Engineer: The target is a transaldolase from Pseudomonadota, possibly just one domain: MTLGTAVYSASQGLLAALAGAKYVAPYVNRVDAQGGDGIRMVQELQTLLEHHAPDSMVLAASFKTPRQALDCLLAGCQAITLPLDVAQQMLNTPAVESAIEEV

The starting binder is a nanobody: EVQLVESGGGVVQPGGSLRLSCAASGFLFSLNPMSWVRQAPGKGPEWVSSISGLNGKTLYADSVKGRFTISRDNSKNTLYLQMNSLRPEDTALYYCARDVLEDDGVYFEVSSQGTLVTVSS

Structure prediction before any mutation:
């Protein structure tokens, strides 16, 4: 059972939700790589779905760096898919490693 | 490795209530969206409900809205489904699932036999 679709703009995501997609997955890094603003797309999409398609959920996807993932979390994303390598990089920063070792 | 163990099923009369639980381990439960999926006898799988890990946003299939409530307790790595006003058509094997993004869609990852709910008078 497939519940969602990948999208590359907030308006594309709204149309997918209105067509019945329960998960709408904005691909953050793919938008950034094309010169757009992937984090802004996530914020806009969440607002659009809250107003017009509240029965759909944003699942933020397509992250290449810990910074992109953190920015998405700071922006208040509803759900996030973290690739394993990005998650490991987030845990392996010198500040995080030092804090873990001191405990 | 992902482990999902459902419990709480049973036999109940129409109009009754049940609460299903799902104990989860082997992944970052708090960050992962989770779902309940059911399979009635002779039918394919049917999505029931989902809950995000981050802000707790919930989604429901139209057939269960207003009657079922999905919730989670991240401190216990446990997913719940409160089922009220049960109907015979809710009879099914209920699975909890980890929602996984693969290539071109969101898929349900299950790792157990589910818990049986039977609604009959």

Where do they meet?

Analyst: Every structure and outcome here is computed rather than measured. Numbering runs sequentially along each chain, without an antibody scheme. Binder Trp47 and Phe108 cover target Met1 and Leu3, while binder Asp99 hydrogen-bonds to target Tyr23. Binder Leu54 lies against target Leu73 and Cys77 through Ile80, and binder Lys57, Leu59 and Lys65 meet target Pro54 through Met57. Each mutant is compared with the reference, the best binder so far.

Engineer: Is swapping leucine 54 to tyrosine an improvement or a regression?

Analyst: A predicted regression. Leucine rests on a largely nonpolar patch including target Leu73, Ala79 and Ile80. Tyrosine may be too bulky there, but the mutant has no reliable pose to confirm that.

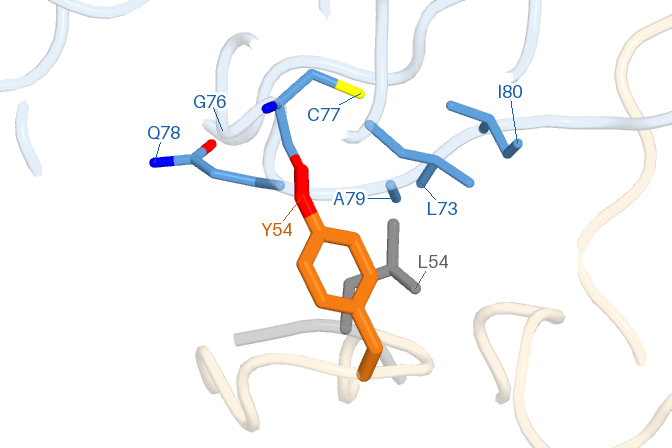
Leucine 54 to tyrosine near target Leu73 and Ile80, with the old side chain gray, the new one orange and target residues blue. These views use one predicted model apiece and draw its polar contacts as dashes; only those that persist from model to model count as bonds in the text.

Engineer: Does leucine 59 to tyrosine improve on the reference?

Analyst: No, it's a predicted step backward. The binder's leucine fits against target Lys22, Asp55, Ser56 and Met57. Where tyrosine settles is uncertain, though a rigid ring may suit this loop poorly.

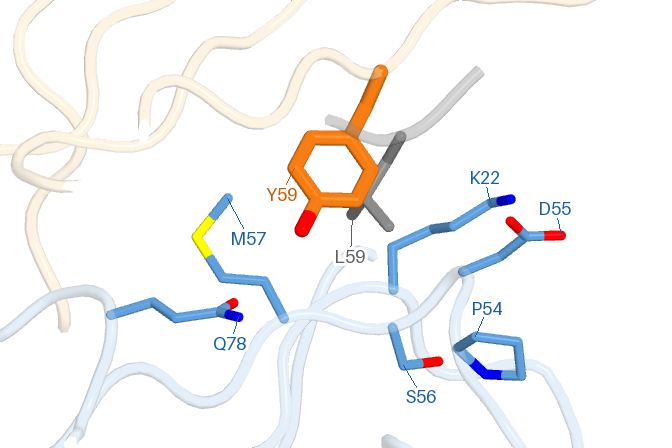
Leucine 59 to tyrosine, beside target Lys22, Asp55 and Met57.

Engineer: Can you tell me whether leucine 31 to tyrosine damages the interface?

Analyst: Yes, binding is expected to suffer. Leucine only grazes target Ile80 and Leu82, and the mutant cannot be placed with confidence, so the contacts don't explain the loss.

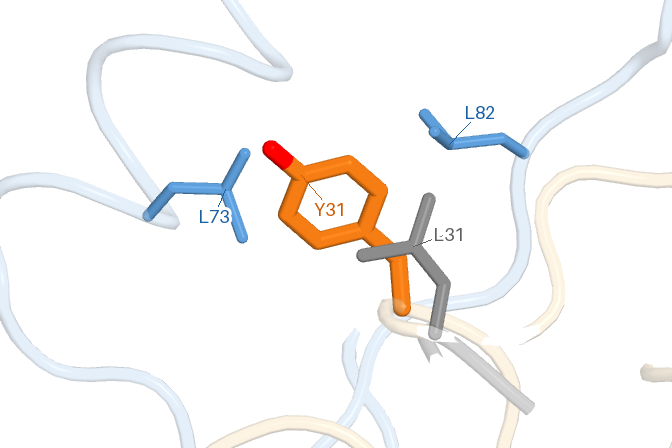
Leucine 31 to tyrosine, with target Leu73 and Leu82.

Engineer: Is serine 52 to leucine a gain or a loss for binding?

Analyst: A predicted loss. Serine touches target Met57 and hydrogen-bonds to the backbone of target Gln78. Leucine's side chain cannot make that bond, which may matter, although the mutant's pose is unresolved.

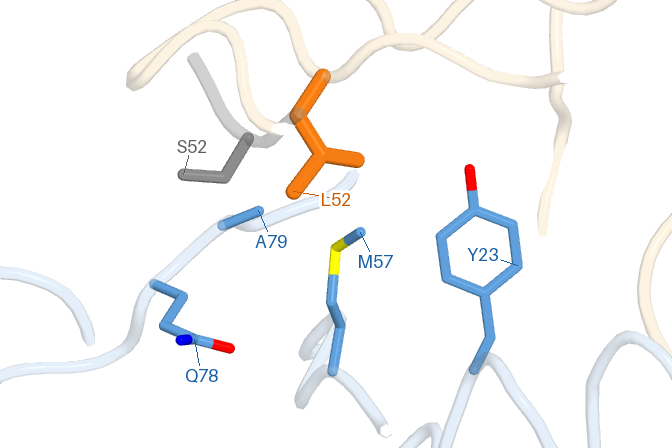
Serine 52 to leucine, near target Met57 and Gln78.

Engineer: Is lysine 57 to arginine an improvement?

Analyst: No, it's modelled as a setback. Lysine hydrogen-bonds to the backbone of target Pro54 and Ser56 and lies along target Met57. Arginine keeps the charge, so its broader tip may be the trouble, but there is no dependable pose to check.

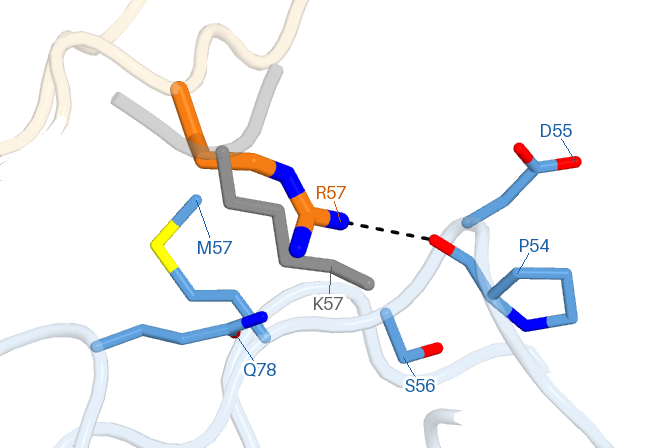
Lysine 57 to arginine, beside target Pro54, Ser56 and Met57.

Engineer: Does aspartate 99 to arginine harm the interface?

Analyst: Yes, predicted binding suffers. Aspartate sits against target Tyr23 and hydrogen-bonds to it. A longer, oppositely charged side chain plausibly disrupts that pairing, though the mutant's placement is uncertain.

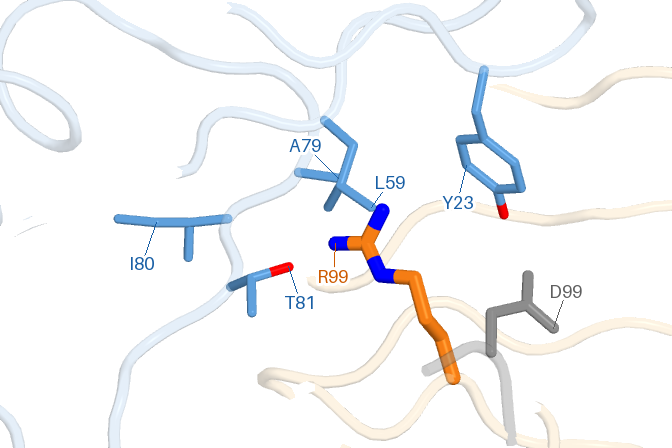
Aspartate 99 to arginine, laid onto the reference pose near target Tyr23 and Leu59.

Engineer: Is glycine 105 to lysine an improvement or a regression?

Analyst: A predicted improvement, and this mutant becomes the reference. Glycine only brushes target Thr2 and Gly4, whereas lysine rests against Thr2. Next door, binder Asp104 gains contact with target Ala6 and a hydrogen bond to target Tyr27, so the benefit may come partly from a better-seated loop.

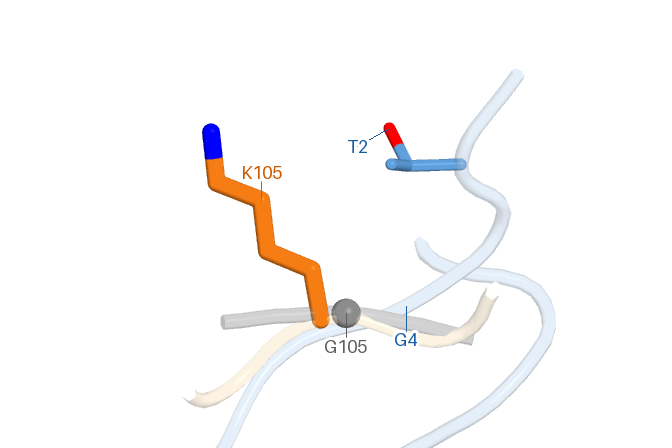
Glycine 105 to lysine, with target Thr2 and Gly4.

Engineer: Does phenylalanine 108 to valine improve on that reference?

Analyst: Yes, the predicted improvement is large. In the reference, phenylalanine leans on target Leu3. Valine keeps that contact, touches target Met1 and forms a backbone-to-backbone hydrogen bond with it. Being smaller and favoring extended backbones, valine may let the chains lie closer together.

Binder Val106 also reaches target Leu59, while binder Lys57 loses its bond to target Ser56 and binder Leu101 leaves target Ala25. The reference now carries both Lys105 and Val108.

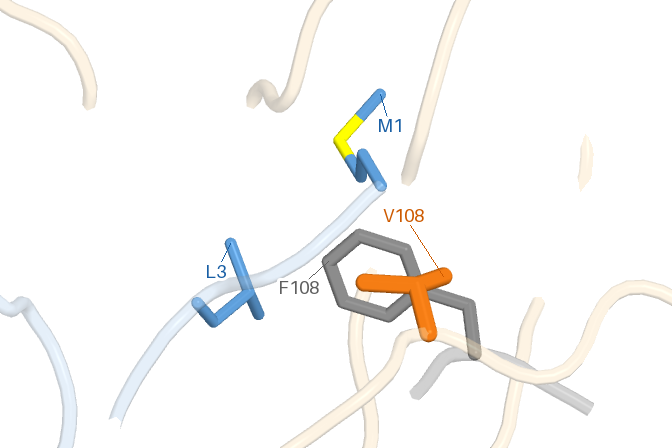
Phenylalanine 108 to valine, beside target Met1 and Leu3.

Engineer: Would asparagine 55 to serine damage the interface?

Analyst: No, binding is expected to hold about level. Asparagine hydrogen-bonds to the backbone of target Cys77. Serine instead touches target Gln78 and bonds to its backbone through both side chain and main chain. It looks like an even trade, and the reference keeps asparagine.

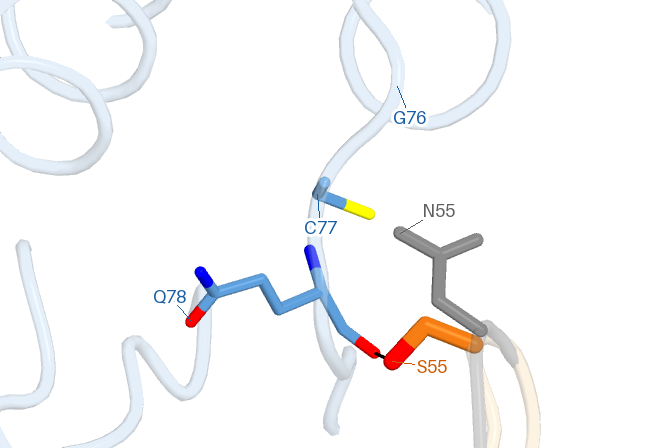
Asparagine 55 to serine, near target Cys77 and Gln78.

Engineer: Is serine 35 to isoleucine better or worse than the reference?

Analyst: Far worse, by prediction. Serine scarcely reaches target Leu3, while isoleucine presses on target Tyr23. Binder Asp99 loses its hydrogen bond to that tyrosine, and binder Ser50 gains one. Among other shifts, binder Lys57 and Leu59 lose contact with target Met57 and Lys22, respectively. The extra bulk seems to disturb a favorable arrangement.

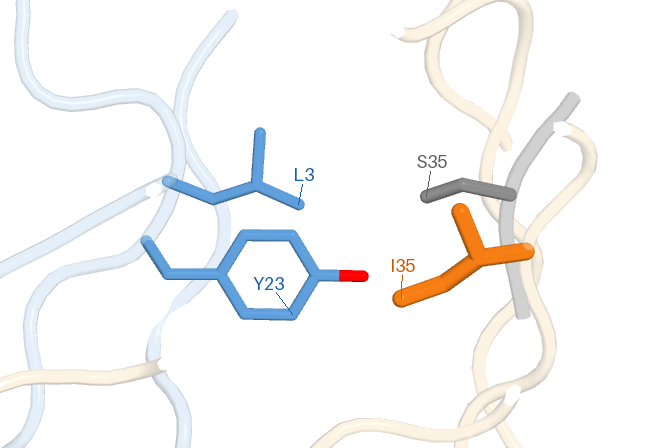
Serine 35 to isoleucine, with target Leu3 and Tyr23.

Engineer: Is valine 106 to asparagine an improvement?

Analyst: No, it's a large predicted step backward. Valine pairs its backbone with target Leu3 and Gly4 and nestles against target Gly4, Tyr23 and Leu59. A polar amide probably suits that greasy spot poorly, though no trustworthy pose emerges for the mutant.

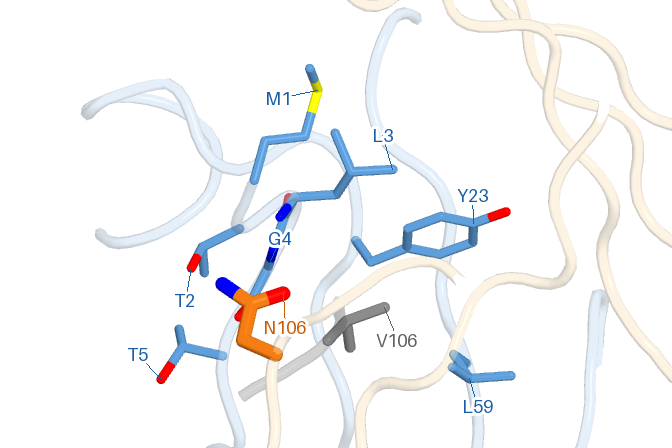
Valine 106 to asparagine, laid onto the reference pose near target Leu3, Gly4, Tyr23 and Leu59.

Engineer: Does serine 50 to methionine hurt the interface?

Analyst: Yes, modelled binding weakens. Serine only skims target Leu3 and Tyr23, while methionine reaches target Lys22, Tyr23 and Met57. Binder Lys57 regains its bond to target Ser56, but binder Leu59 loses target Lys22. Filling this space may displace a useful neighbor.

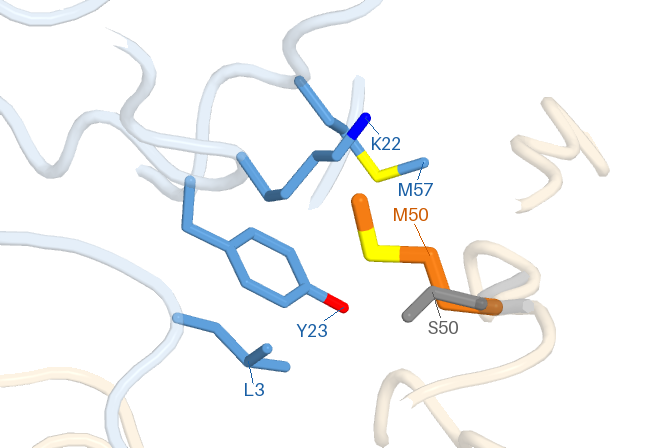
Serine 50 to methionine, among target Lys22, Tyr23 and Met57.

Engineer: On the current reference, is serine 52 to leucine an improvement or a regression?

Analyst: A predicted regression. Leucine keeps target Met57 and adds packing against target Tyr23, Gln78 and Ala79, but gives up serine's hydrogen bond. Binder Leu54 also loses target Cys77 and Gln78, and binder Pro33 loses target Leu59. The new packing apparently fails to repay those losses.

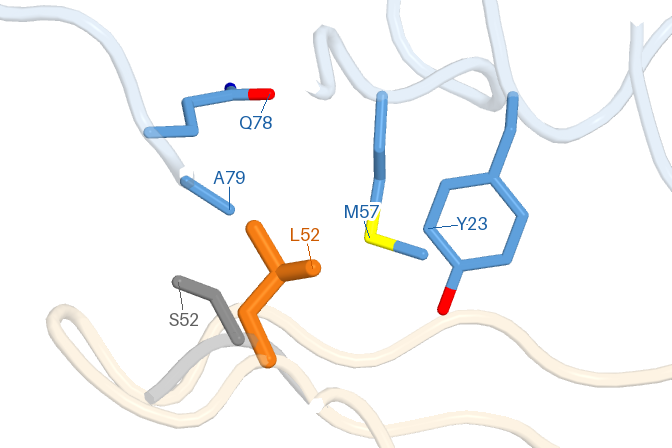
Serine 52 to leucine, among target Tyr23, Met57, Gln78 and Ala79.

Engineer: Does leucine 59 to phenylalanine improve binding?

Analyst: No, predicted binding falls sharply. The ring keeps target Asp55, Ser56 and Met57 but loses target Lys22. Binder Lys57 also comes off target Met57, although binder Leu101 regains target Ala25. Together with the tyrosine swap, this suggests that leucine's branched shape fits better than an aromatic ring.

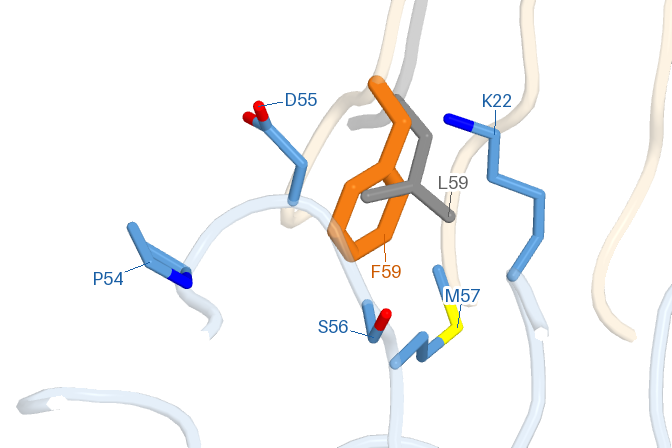
Leucine 59 to phenylalanine, near target Lys22, Asp55 and Met57.

Engineer: Can you tell me whether valine 106 to threonine damages the interface?

Analyst: Yes, binding is expected to suffer badly. Threonine keeps the backbone bond to target Leu3 and contact with target Tyr23, but loses target Gly4 and Leu59. Binder Asp104 loses its bond to target Tyr27, and binder Val108 its packing against target Met1. Threonine is shaped much like valine, so polarity is the likely cause.

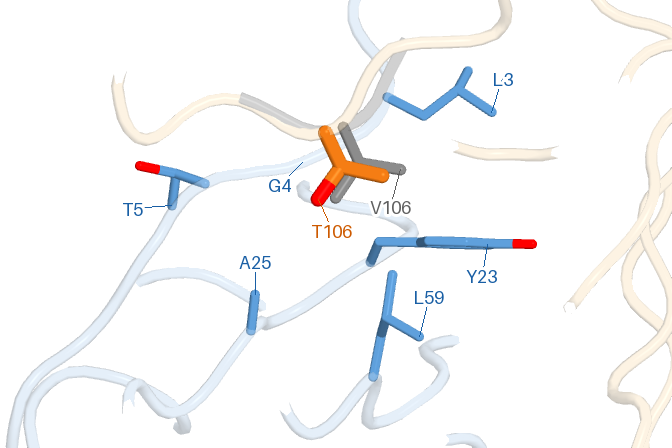
Valine 106 to threonine, beside target Gly4, Tyr23 and Leu59.

Engineer: Is valine 106 to leucine a gain or a loss?

Analyst: A large predicted loss. Leucine touches target Leu3 and Tyr23, but both of valine's backbone bonds disappear, along with its packing against target Gly4 and Leu59. New hydrogen bonds elsewhere, to target Ser56 and Tyr27, don't compensate. Being nonpolar seems insufficient without valine's compact shape.

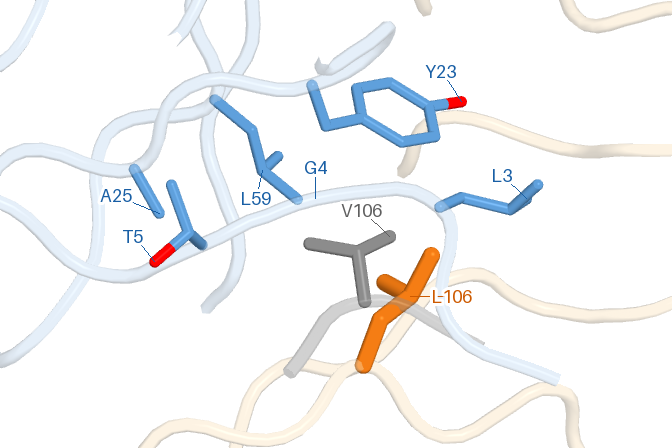
Valine 106 to leucine, with target Leu3, Gly4 and Tyr23.

Engineer: Is serine 52 to isoleucine an improvement over the reference?

Analyst: No, it's modelled as a major step backward. Isoleucine touches target Met57 and Ala79 but lacks the hydrogen bond to target Gln78, and binder Leu54 loses target Cys77, Gln78 and Ala79. As with leucine, a larger side chain here appears to pry that neighbor away.

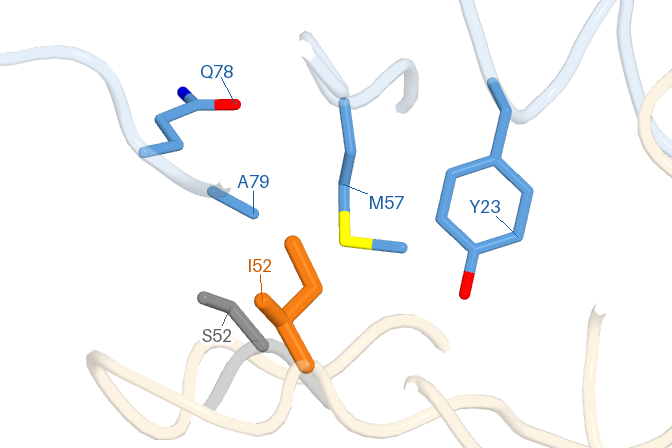
Serine 52 to isoleucine, near target Met57, Gln78 and Ala79.

Engineer: Which design comes out best overall?

Analyst: The one combining glycine 105 to lysine with phenylalanine 108 to valine. It is predicted to bind far better than the start, with moderate confidence in its modelled interface.

Its sequence is: EVQLVESGGGVVQPGGSLRLSCAASGFLFSLNPMSWVRQAPGKGPEWVSSISGLNGKTLYADSVKGRFTISRDNSKNTLYLQMNSLRPEDTALYYCARDVLEDDKVYVEVSSQGTLVTVSS

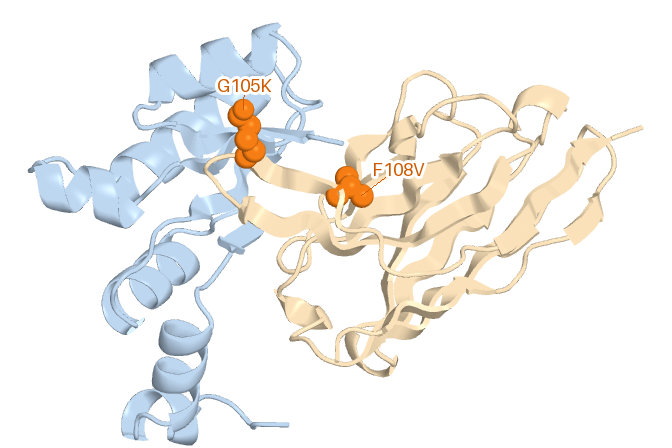
The whole final complex, with the target pale blue, the binder pale orange, and binder Lys105 and Val108 as orange spheres.

Engineer: What does this target want from a binder?

Analyst: The predictions favor a loop lying along the target's first residues, with binder Asp104, Val106 and Val108 making backbone bonds to target Ala6, Gly4, Leu3 and Met1. In that loop they prefer lysine to glycine at 105, valine to phenylalanine at 108, and compact, nonpolar valine to polar or longer side chains at 106.

Elsewhere on the binder, they favor leucines over aromatic rings at 54 and 59, and hydrogen bonds from Ser52, Lys57 and Asp99 to target Gln78, Pro54 and Tyr23, respectively. Binder position 55 accepts asparagine or serine. They disfavor tyrosine at 31, arginine at 57 or 99, and larger nonpolar replacements for the serines at 35, 50 and 52, where added packing tends to cost neighboring contacts.